# Editing a nanobody against Mammaliicoccus precorrin-2 dehydrogenase

Target, precorrin-2 dehydrogenase from Mammaliicoccus (possibly a single domain of it): MYPIQLNLKGKHVVIIAGGKIAWRKFSKLKSEPCSIDVIAREFHEHFDTIQLTKHICLIQVDYQREHIAHADLIIIATNQPEK

Starting nanobody (VHH): EVQLQASGGGLVQAGGSLRLSCAASGRTDDIAATAWFRQAPGKEREFVTAIPLVSGSASYTDSVKGRFTISRDNAKNTVYLEMNSLKPEDTAVYYCATQEVGKILLLVNGKEYDYWGQGTQVTVSS

Predicted starting complex, target first:
């Protein structure tokens, strides 16, 4: 049995929500060799600073369970008061 | 420039299945997402489903959830729509469309799509 690969190379990450928590999670992942979708109704202003590519997508849409169907890693980054 | 060819439509009985294809050619490396829209006679064009091509995180309109599945084969530059449990209200011309890389993806708004294919007719008889 092959172990499941633990690094993010070639993996797909889905971040749910677009607030400050989502930005912090995204910021730690953006340099990894993975694809990232951020799914949110609204995006924090820090997201205006990133270069969008075919591997980094900000998707403005109401959440659906299908959004995580192909994800290797799912990050639930709902609104939090902290930073 | 991107060219899109939609195909696979036809006549099917209610409860039946069809598979639509949207083949892209040209500058396909610039495509961020592909979507299917449909337009029934006398109605406005409506969003059906979309898929970001790298990630595969598909979105669906409520009326097709559980019945339709969008998928992609990036090696063939082709996106598919598998339509199951078809109903007469699914009758429409189906269009595929693409959004380019570089902007926030507003999946349900047809005005945000940069390239459109010719439609393919789907007719579901009762």
């Amino acid at each position: 049995m092959y172990p499941i690969q633990l690094n993010l190379k070639g993996k797909h990450v889905v971040i749910i929500a677009g607030g400050k928590i989502a930005w912090r999670k995204f910021s730690k992942l953006k340099s990894e060799p993975c694809s990232i979708d951020v799914i949110a109704r609204e995006f924090h202003e820090h997201f205006d600073t990133i270069q969008l590519t075919k591997h980094i997508c900000l998707i403005q849409v109401d959440y659906q369970r299908e959004h995580i169907a192909h994800a290797d890693l799912i990050i639930i980054a709902t609104n939090q008061p902290e930073k | 420039e991107v060219q899109l060819q939609a195909s696979g439509g036809g006549l099917v009985q209610a409860g039946g299945s069809l598979r639509l294809s949207c083949a892209a050619s040209g500058r396909t490396d610039d495509i961020a997402a592909t979507a299917w829209f449909r337009q029934a006679p006398g109605k406005e064009r409506e969003f059906v489903t979309a898929i970001p091509l790298v990630s595969g995180s598909a979105s669906y309109t409520d009326s097709v959830k559980g019945r339709f599945t969008i998928s992609r084969d990036n090696a063939k530059n082709t996106v598919y729509l598998e339509m199951n449990s078809l109903k007469p209200e699914d009758t429409a011309v189906y269009y595929c469309a693409t959004q380019e890389v570089g902007k926030i993806l507003l999946l349900v708004n047809g005005k945000e799509y940069d390239y459109w294919g010719q439609g393919t007719q789907v007719t579901v008889s009762s």

The site combines target strands with neighbouring loops and a helix. In the nanobody's CDR3, Leu105 pairs its backbone with target strand residues Leu58 and Gln60, flanked by nonpolar contacts from binder Val101, Ile104, Leu106 and Leu107. CDR2 is more polar, with Ser55, Ser57 and Ser59 hydrogen bonding to a patch formed by target His12, Asp37 and His67. Framework residues Tyr60 and Lys65 reach target Gln64.

Numbering is sequential along each chain and follows no antibody scheme. All structures and outcomes here are computed, and none has been confirmed by experiment. Each variant edits the current lead, meaning the best nanobody so far.

## 1. Histidine in place of Ser55, alanine in place of Gly56

With these CDR2 edits, predicted affinity is lower than for the starting design. Ser55 rests against target His12 and hydrogen bonds to Asp37, while Gly56 only grazes target His70. The variant has no reliable modelled placement, so its contacts are unknown. An imidazole may crowd the serine's space, or the loop may need glycine's flexibility, but the pairing leaves the cause open.

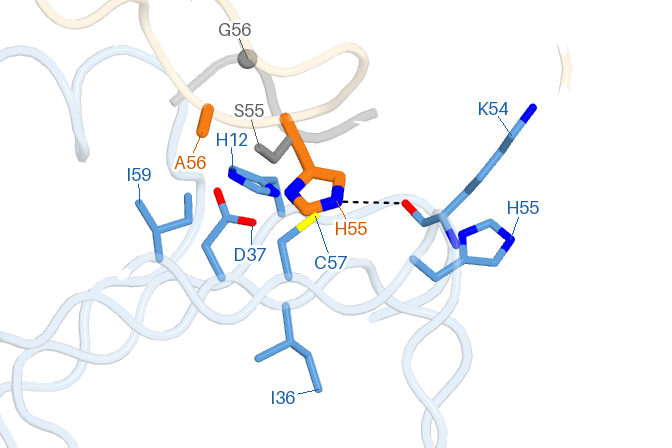
Histidine in place of Ser55 and alanine in place of Gly56, with old side chains gray, new ones orange and target residues, including His12 and Asp37, blue. Only one of the repeated predictions is pictured each time, with dashes for its possible hydrogen bonds; only those that persist from model to model count as bonds in the text.

## 2. Asparagine in place of Asp29

Predicted affinity is about the same with asparagine at this CDR1 position. The aspartate makes only glancing contact with target Lys54, whereas Asn29 forms a backbone hydrogen bond to it. An added bond evidently need not improve a design, and the starting sequence remains the current lead.

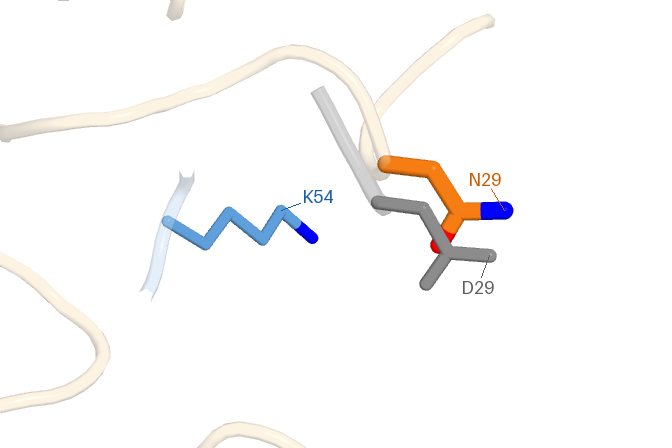
Asparagine in place of Asp29, shown with target Lys54.

## 3. Asparagine in place of Gly56

This single CDR2 edit gives lower predicted affinity. Gly56 hardly meets target His70, yet without it the complex cannot be modelled with confidence. Glycine fits tight spaces and unusual backbone angles, and either property could explain why both variants that replace it fare worse. Gly56 stays.

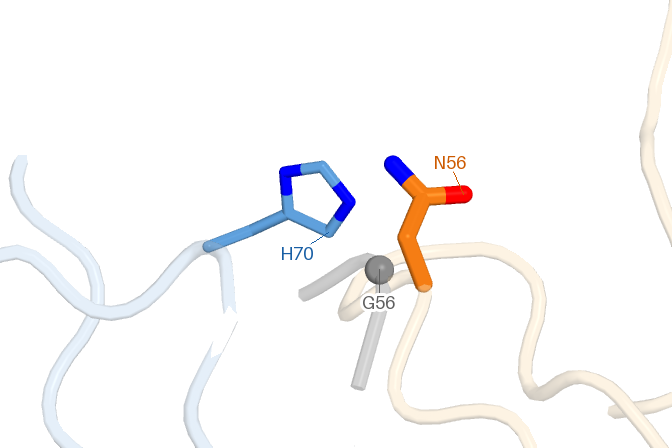
Asparagine in place of Gly56, shown with target His70.

## 4. Methionine in place of Val101, serine in place of Gly102

Predicted affinity is lower for this CDR3 pair. Val101 lies against target Thr53 and Lys54, and Gly102 skims target Leu52. The edited nanobody's position is too uncertain to assign contacts. A longer side chain at 101 or a less flexible backbone at 102 might disturb the fit against this target loop. Neither edit is kept.

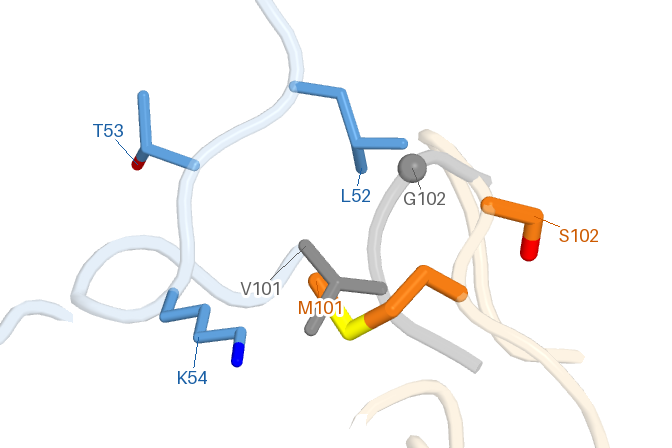
Methionine in place of Val101 and serine in place of Gly102, with target Leu52, Thr53 and Lys54.

## 5. Asparagine in place of Ser57, threonine in place of Ile104

Editing CDR2 and CDR3 together in this way leaves predicted affinity lower. Ser57 hydrogen bonds to target His12, Asp37 and the backbone of His67, while Ile104 nestles against target Phe43 and Leu58. No dependable arrangement emerges for the variant. Threonine is plausibly too small and polar for that hydrophobic patch, though asparagine could also upset the polar network. Both are dropped.

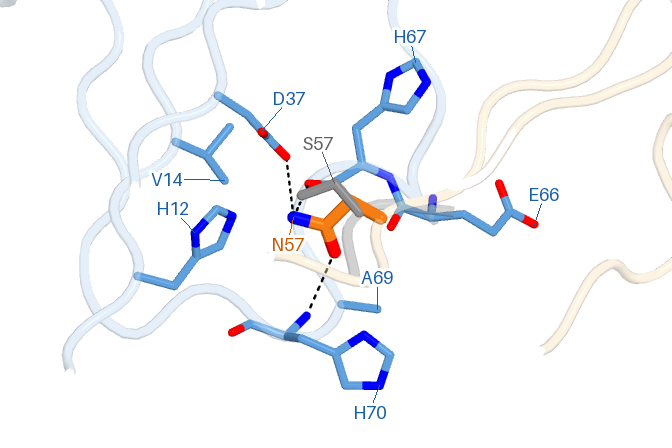
Asparagine in place of Ser57, among target residues including His12, Asp37 and His67.

## 6. Valine in place of Ala32, isoleucine in place of Pro52

Predicted affinity is much higher, and this variant becomes the current lead. In CDR1, Ala32 has no consistent target contact, while Val32 brushes target Lys54 and Cys57. In CDR2, Pro52 only just reaches target Asp37 and Ile59, but Ile52 packs against Ile59, joining binder Leu105 and Leu107 there.

Fuller burial of that hydrophobic side chain is a reasonable explanation, although neither edit is tested alone. The gain comes even as binder Ser55 loses its packing with target His12, and binder Ser57 its hydrogen bonds to His12 and Asp37.

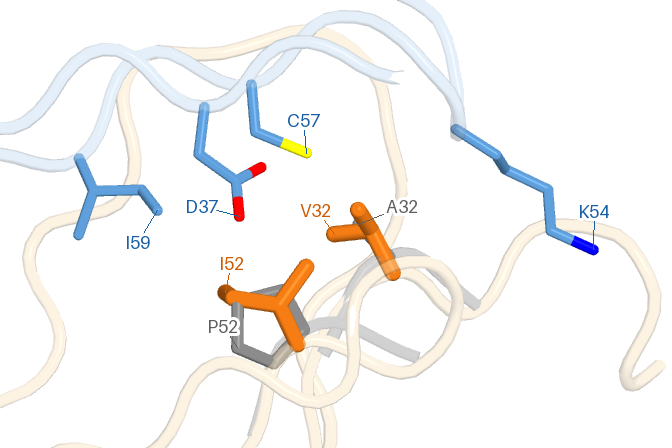
Isoleucine in place of Pro52 and valine in place of Ala32, with target Asp37, Lys54, Cys57 and Ile59.

## 7. Arginine in place of Ser55, asparagine in place of Ser59

These CDR2 edits make predicted affinity much lower and are discarded. In the current lead, Ser55 hydrogen bonds to target Asp37 and Ser59 to target His67. The variant yields no trustworthy binding geometry. Arginine might seem a natural partner for aspartate, but it may be too long for a place that serine fits. The edit at 59 could also contribute.

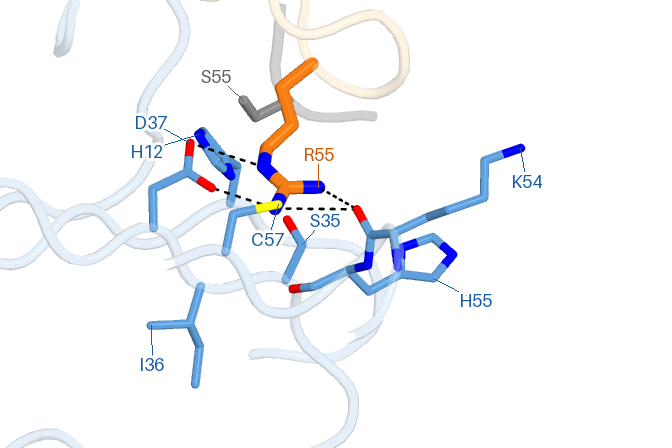
Arginine in place of Ser55, among target residues including His12, Ser35 and Asp37.

## 8. Arginine in place of Lys103

With arginine at this CDR3 position, predicted affinity is essentially unchanged. Both side chains are positive and both merely graze target Leu52, which suggests the interface has little to tell them apart by. The current lead keeps Lys103.

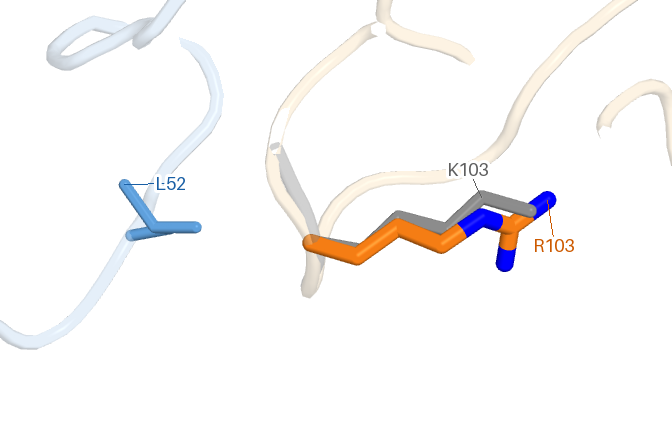
Arginine in place of Lys103, shown with target Leu52.

## 9. Asparagine in place of Asp29, with Val32 and Ile52 present

Repeated on the current lead, this CDR1 edit leaves predicted affinity about level. Asp29 now already has a backbone hydrogen bond to target Lys54, and Asn29 preserves it. The negative charge appears dispensable despite the nearby lysine. This variant is not adopted.

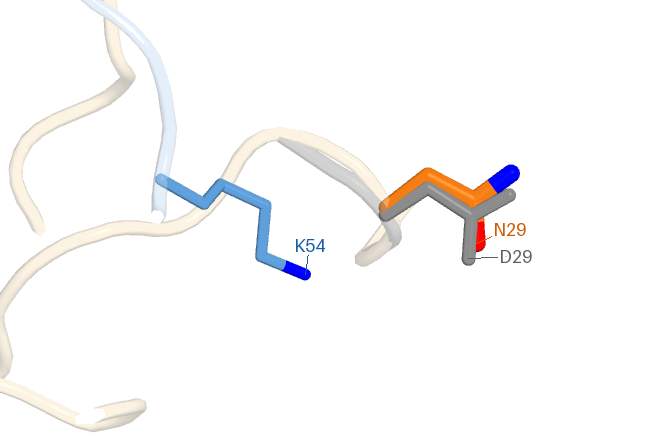
Target Lys54 and the binder with asparagine in place of Asp29.

## 10. Phenylalanine in place of Leu105

Predicted affinity is far lower with phenylalanine here. Leu105 sits against target Cys57 and Ile59 while its backbone hydrogen bonds with those of Leu58 and Gln60. After the edit, the nanobody cannot be placed reliably. A rigid, wider ring may fit poorly where CDR3 approaches the target strand so closely. Leu105 stays.

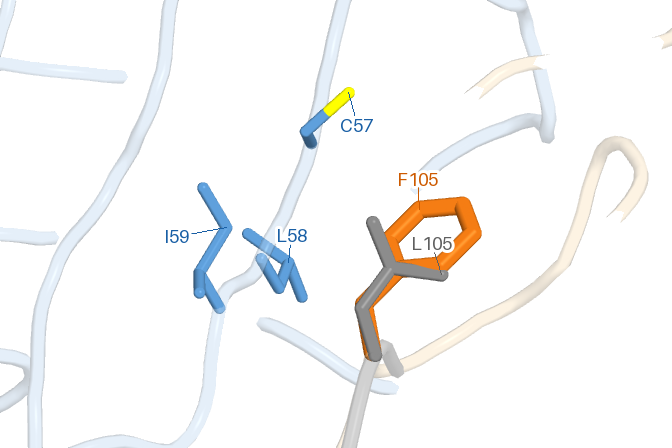
Phenylalanine in place of Leu105, with target Cys57, Leu58 and Ile59.

## 11. Asparagine in place of both Asp29 and Leu106

This pair has higher predicted affinity, and both edits enter the current lead. Position 29 keeps its backbone hydrogen bond to target Lys54. In CDR3, Leu106 leans on target Gln60, whereas Asn106 scarcely touches it.

Since the edit at 29 is neutral alone on the same lead, the gain probably comes from Asn106, by itself or in combination. Reduced contact does not explain it, though a polar residue may suit the surroundings of a glutamine better than leucine does.

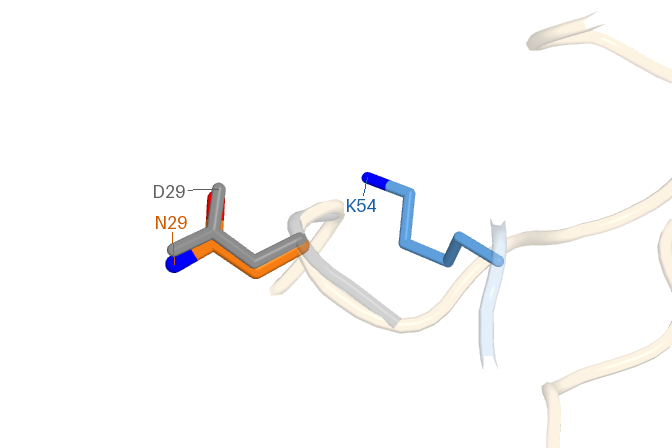
Asparagine in place of Asp29, drawn with target Lys54.

## 12. Asparagine in place of Ser59, tyrosine in place of Leu105

Predicted affinity comes out lower, so neither edit is retained. Asn59 keeps the hydrogen bond to target His67 and adds packing there. Tyr105 preserves the backbone pairing and the contact with target Cys57, but loses leucine's packing against Ile59. Elsewhere, binder Val32 settles onto target Lys54, and binder Ser57 regains its bond to Asp37.

These additions do not rescue the variant. The lost Ile59 contact is a likely cause, consistent with phenylalanine's poor showing at 105, but Asn59 cannot be cleared.

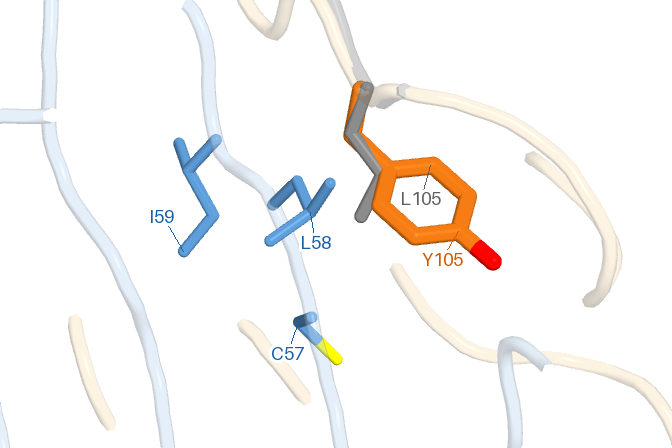
Tyrosine in place of Leu105, with target Cys57, Leu58 and Ile59.

## 13. Glutamate in place of Ser55

Glutamate at this CDR2 position gives much lower predicted affinity. In the current lead, Ser55 again contacts target His12 and hydrogen bonds to Asp37. Glu55 keeps the His12 contact but trades the bond for a negative charge close to Asp37. Repulsion between the carboxylates probably adds to the cost of losing a small donor, and a restored bond from binder Ser57 to Asp37 does not compensate. Ser55 stays.

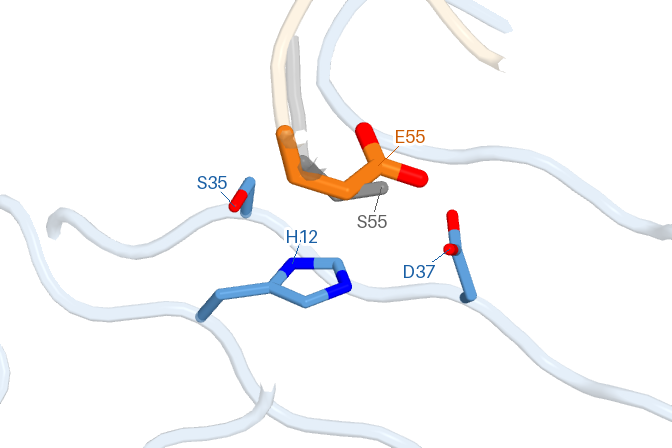
Glutamate in place of Ser55, with target His12, Ser35 and Asp37.

## 14. Threonine in place of Ser57

Predicted affinity is higher with threonine, which joins the current lead. Before the edit, this CDR2 serine hydrogen bonds to the backbone of target His67. Thr57 instead bonds to target Asp37 and packs against His67. Threonine keeps the hydroxyl and adds a methyl group, which may supply packing while steering the hydroxyl toward the carboxylate.

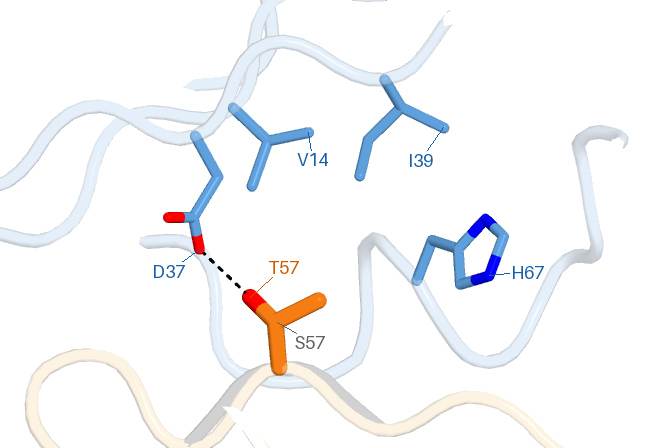
Threonine in place of Ser57, with target Val14, Asp37, Ile39 and His67.

## 15. Tryptophan in place of Asn29

Predicted affinity hardly moves with tryptophan in CDR1. Trp29 makes the same backbone hydrogen bond to target Lys54 as Asn29. Acidic, amide and aromatic residues all perform similarly here, suggesting that the side chain matters little. The current lead keeps Asn29.

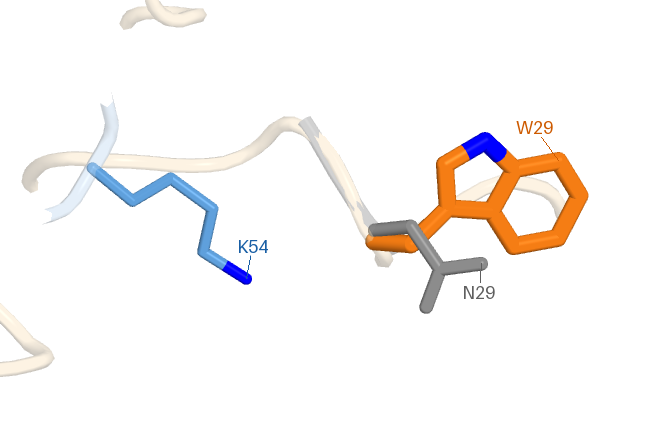
Tryptophan in place of Asn29, shown with target Lys54.

## 16. Aspartate in place of Val32

For this CDR1 edit, predicted affinity is lower, and Val32 stays. Both residues lightly touch target Thr53, Lys54 and Cys57, and binder Ser59 even gains a hydrogen bond to target Gln64, so the contacts do not account for the result. One possibility is that aspartate loses some hydration without forming a salt bridge to Lys54.

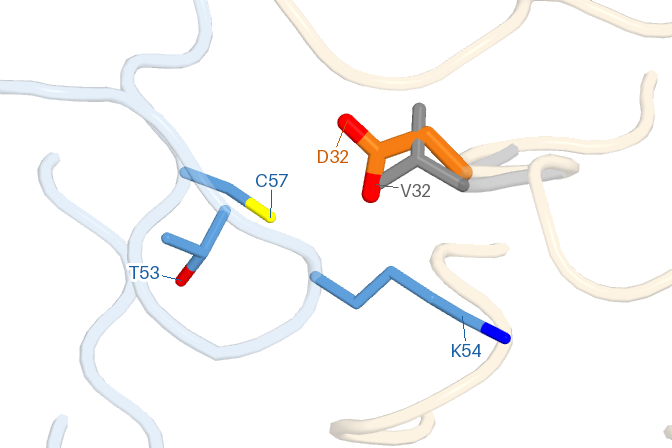
Aspartate in place of Val32, with target Thr53, Lys54 and Cys57.

## The best design and what the target favors

Variant 14 is the best overall: EVQLQASGGGLVQAGGSLRLSCAASGRTNDIVATAWFRQAPGKEREFVTAIILVSGTASYTDSVKGRFTISRDNAKNTVYLEMNSLKPEDTAVYYCATQEVGKILNLVNGKEYDYWGQGTQVTVSS

It carries Asn29, Val32, Ile52, Thr57 and Asn106. Its predicted affinity is much higher than that of the starting design, and its interface is modelled with confidence.

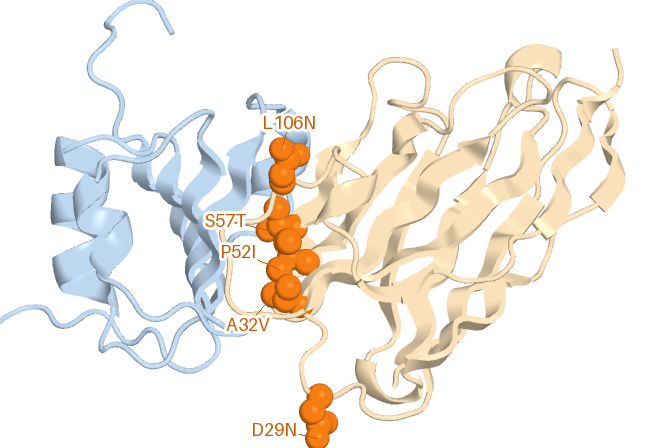
The whole final complex, with the target pale blue, the binder pale orange and side chains that differ from the start as orange spheres.

The predictions favor aliphatic side chains along the target strand from Cys57 to Gln60. Binder Ile52, Leu105 and Leu107 cover target Ile59, with Leu105 also providing the backbone pairing. Binder Ile104 meets target Phe43 and Leu58, and binder Val54 and Val101 rest on the loop around target Lys54. At binder position 106, polar asparagine appears preferable to leucine.

Facing target Asp37, they favor small hydroxyl donors, binder Ser55 and Thr57, with Gly56 between them. Binder Ser59, Tyr60 and Lys65 extend the interface across target His67, Glu66 and Gln64. Binder position 29 tolerates varied side chains, and 103 accepts lysine or arginine.

They disfavor aromatic rings at binder position 105, negative charge at 55 or 32, and replacement of Gly56. Bulky residues at 55, a polar residue at 104 and larger ones at 101 and 102 also look unfavorable, although that evidence comes only from paired edits.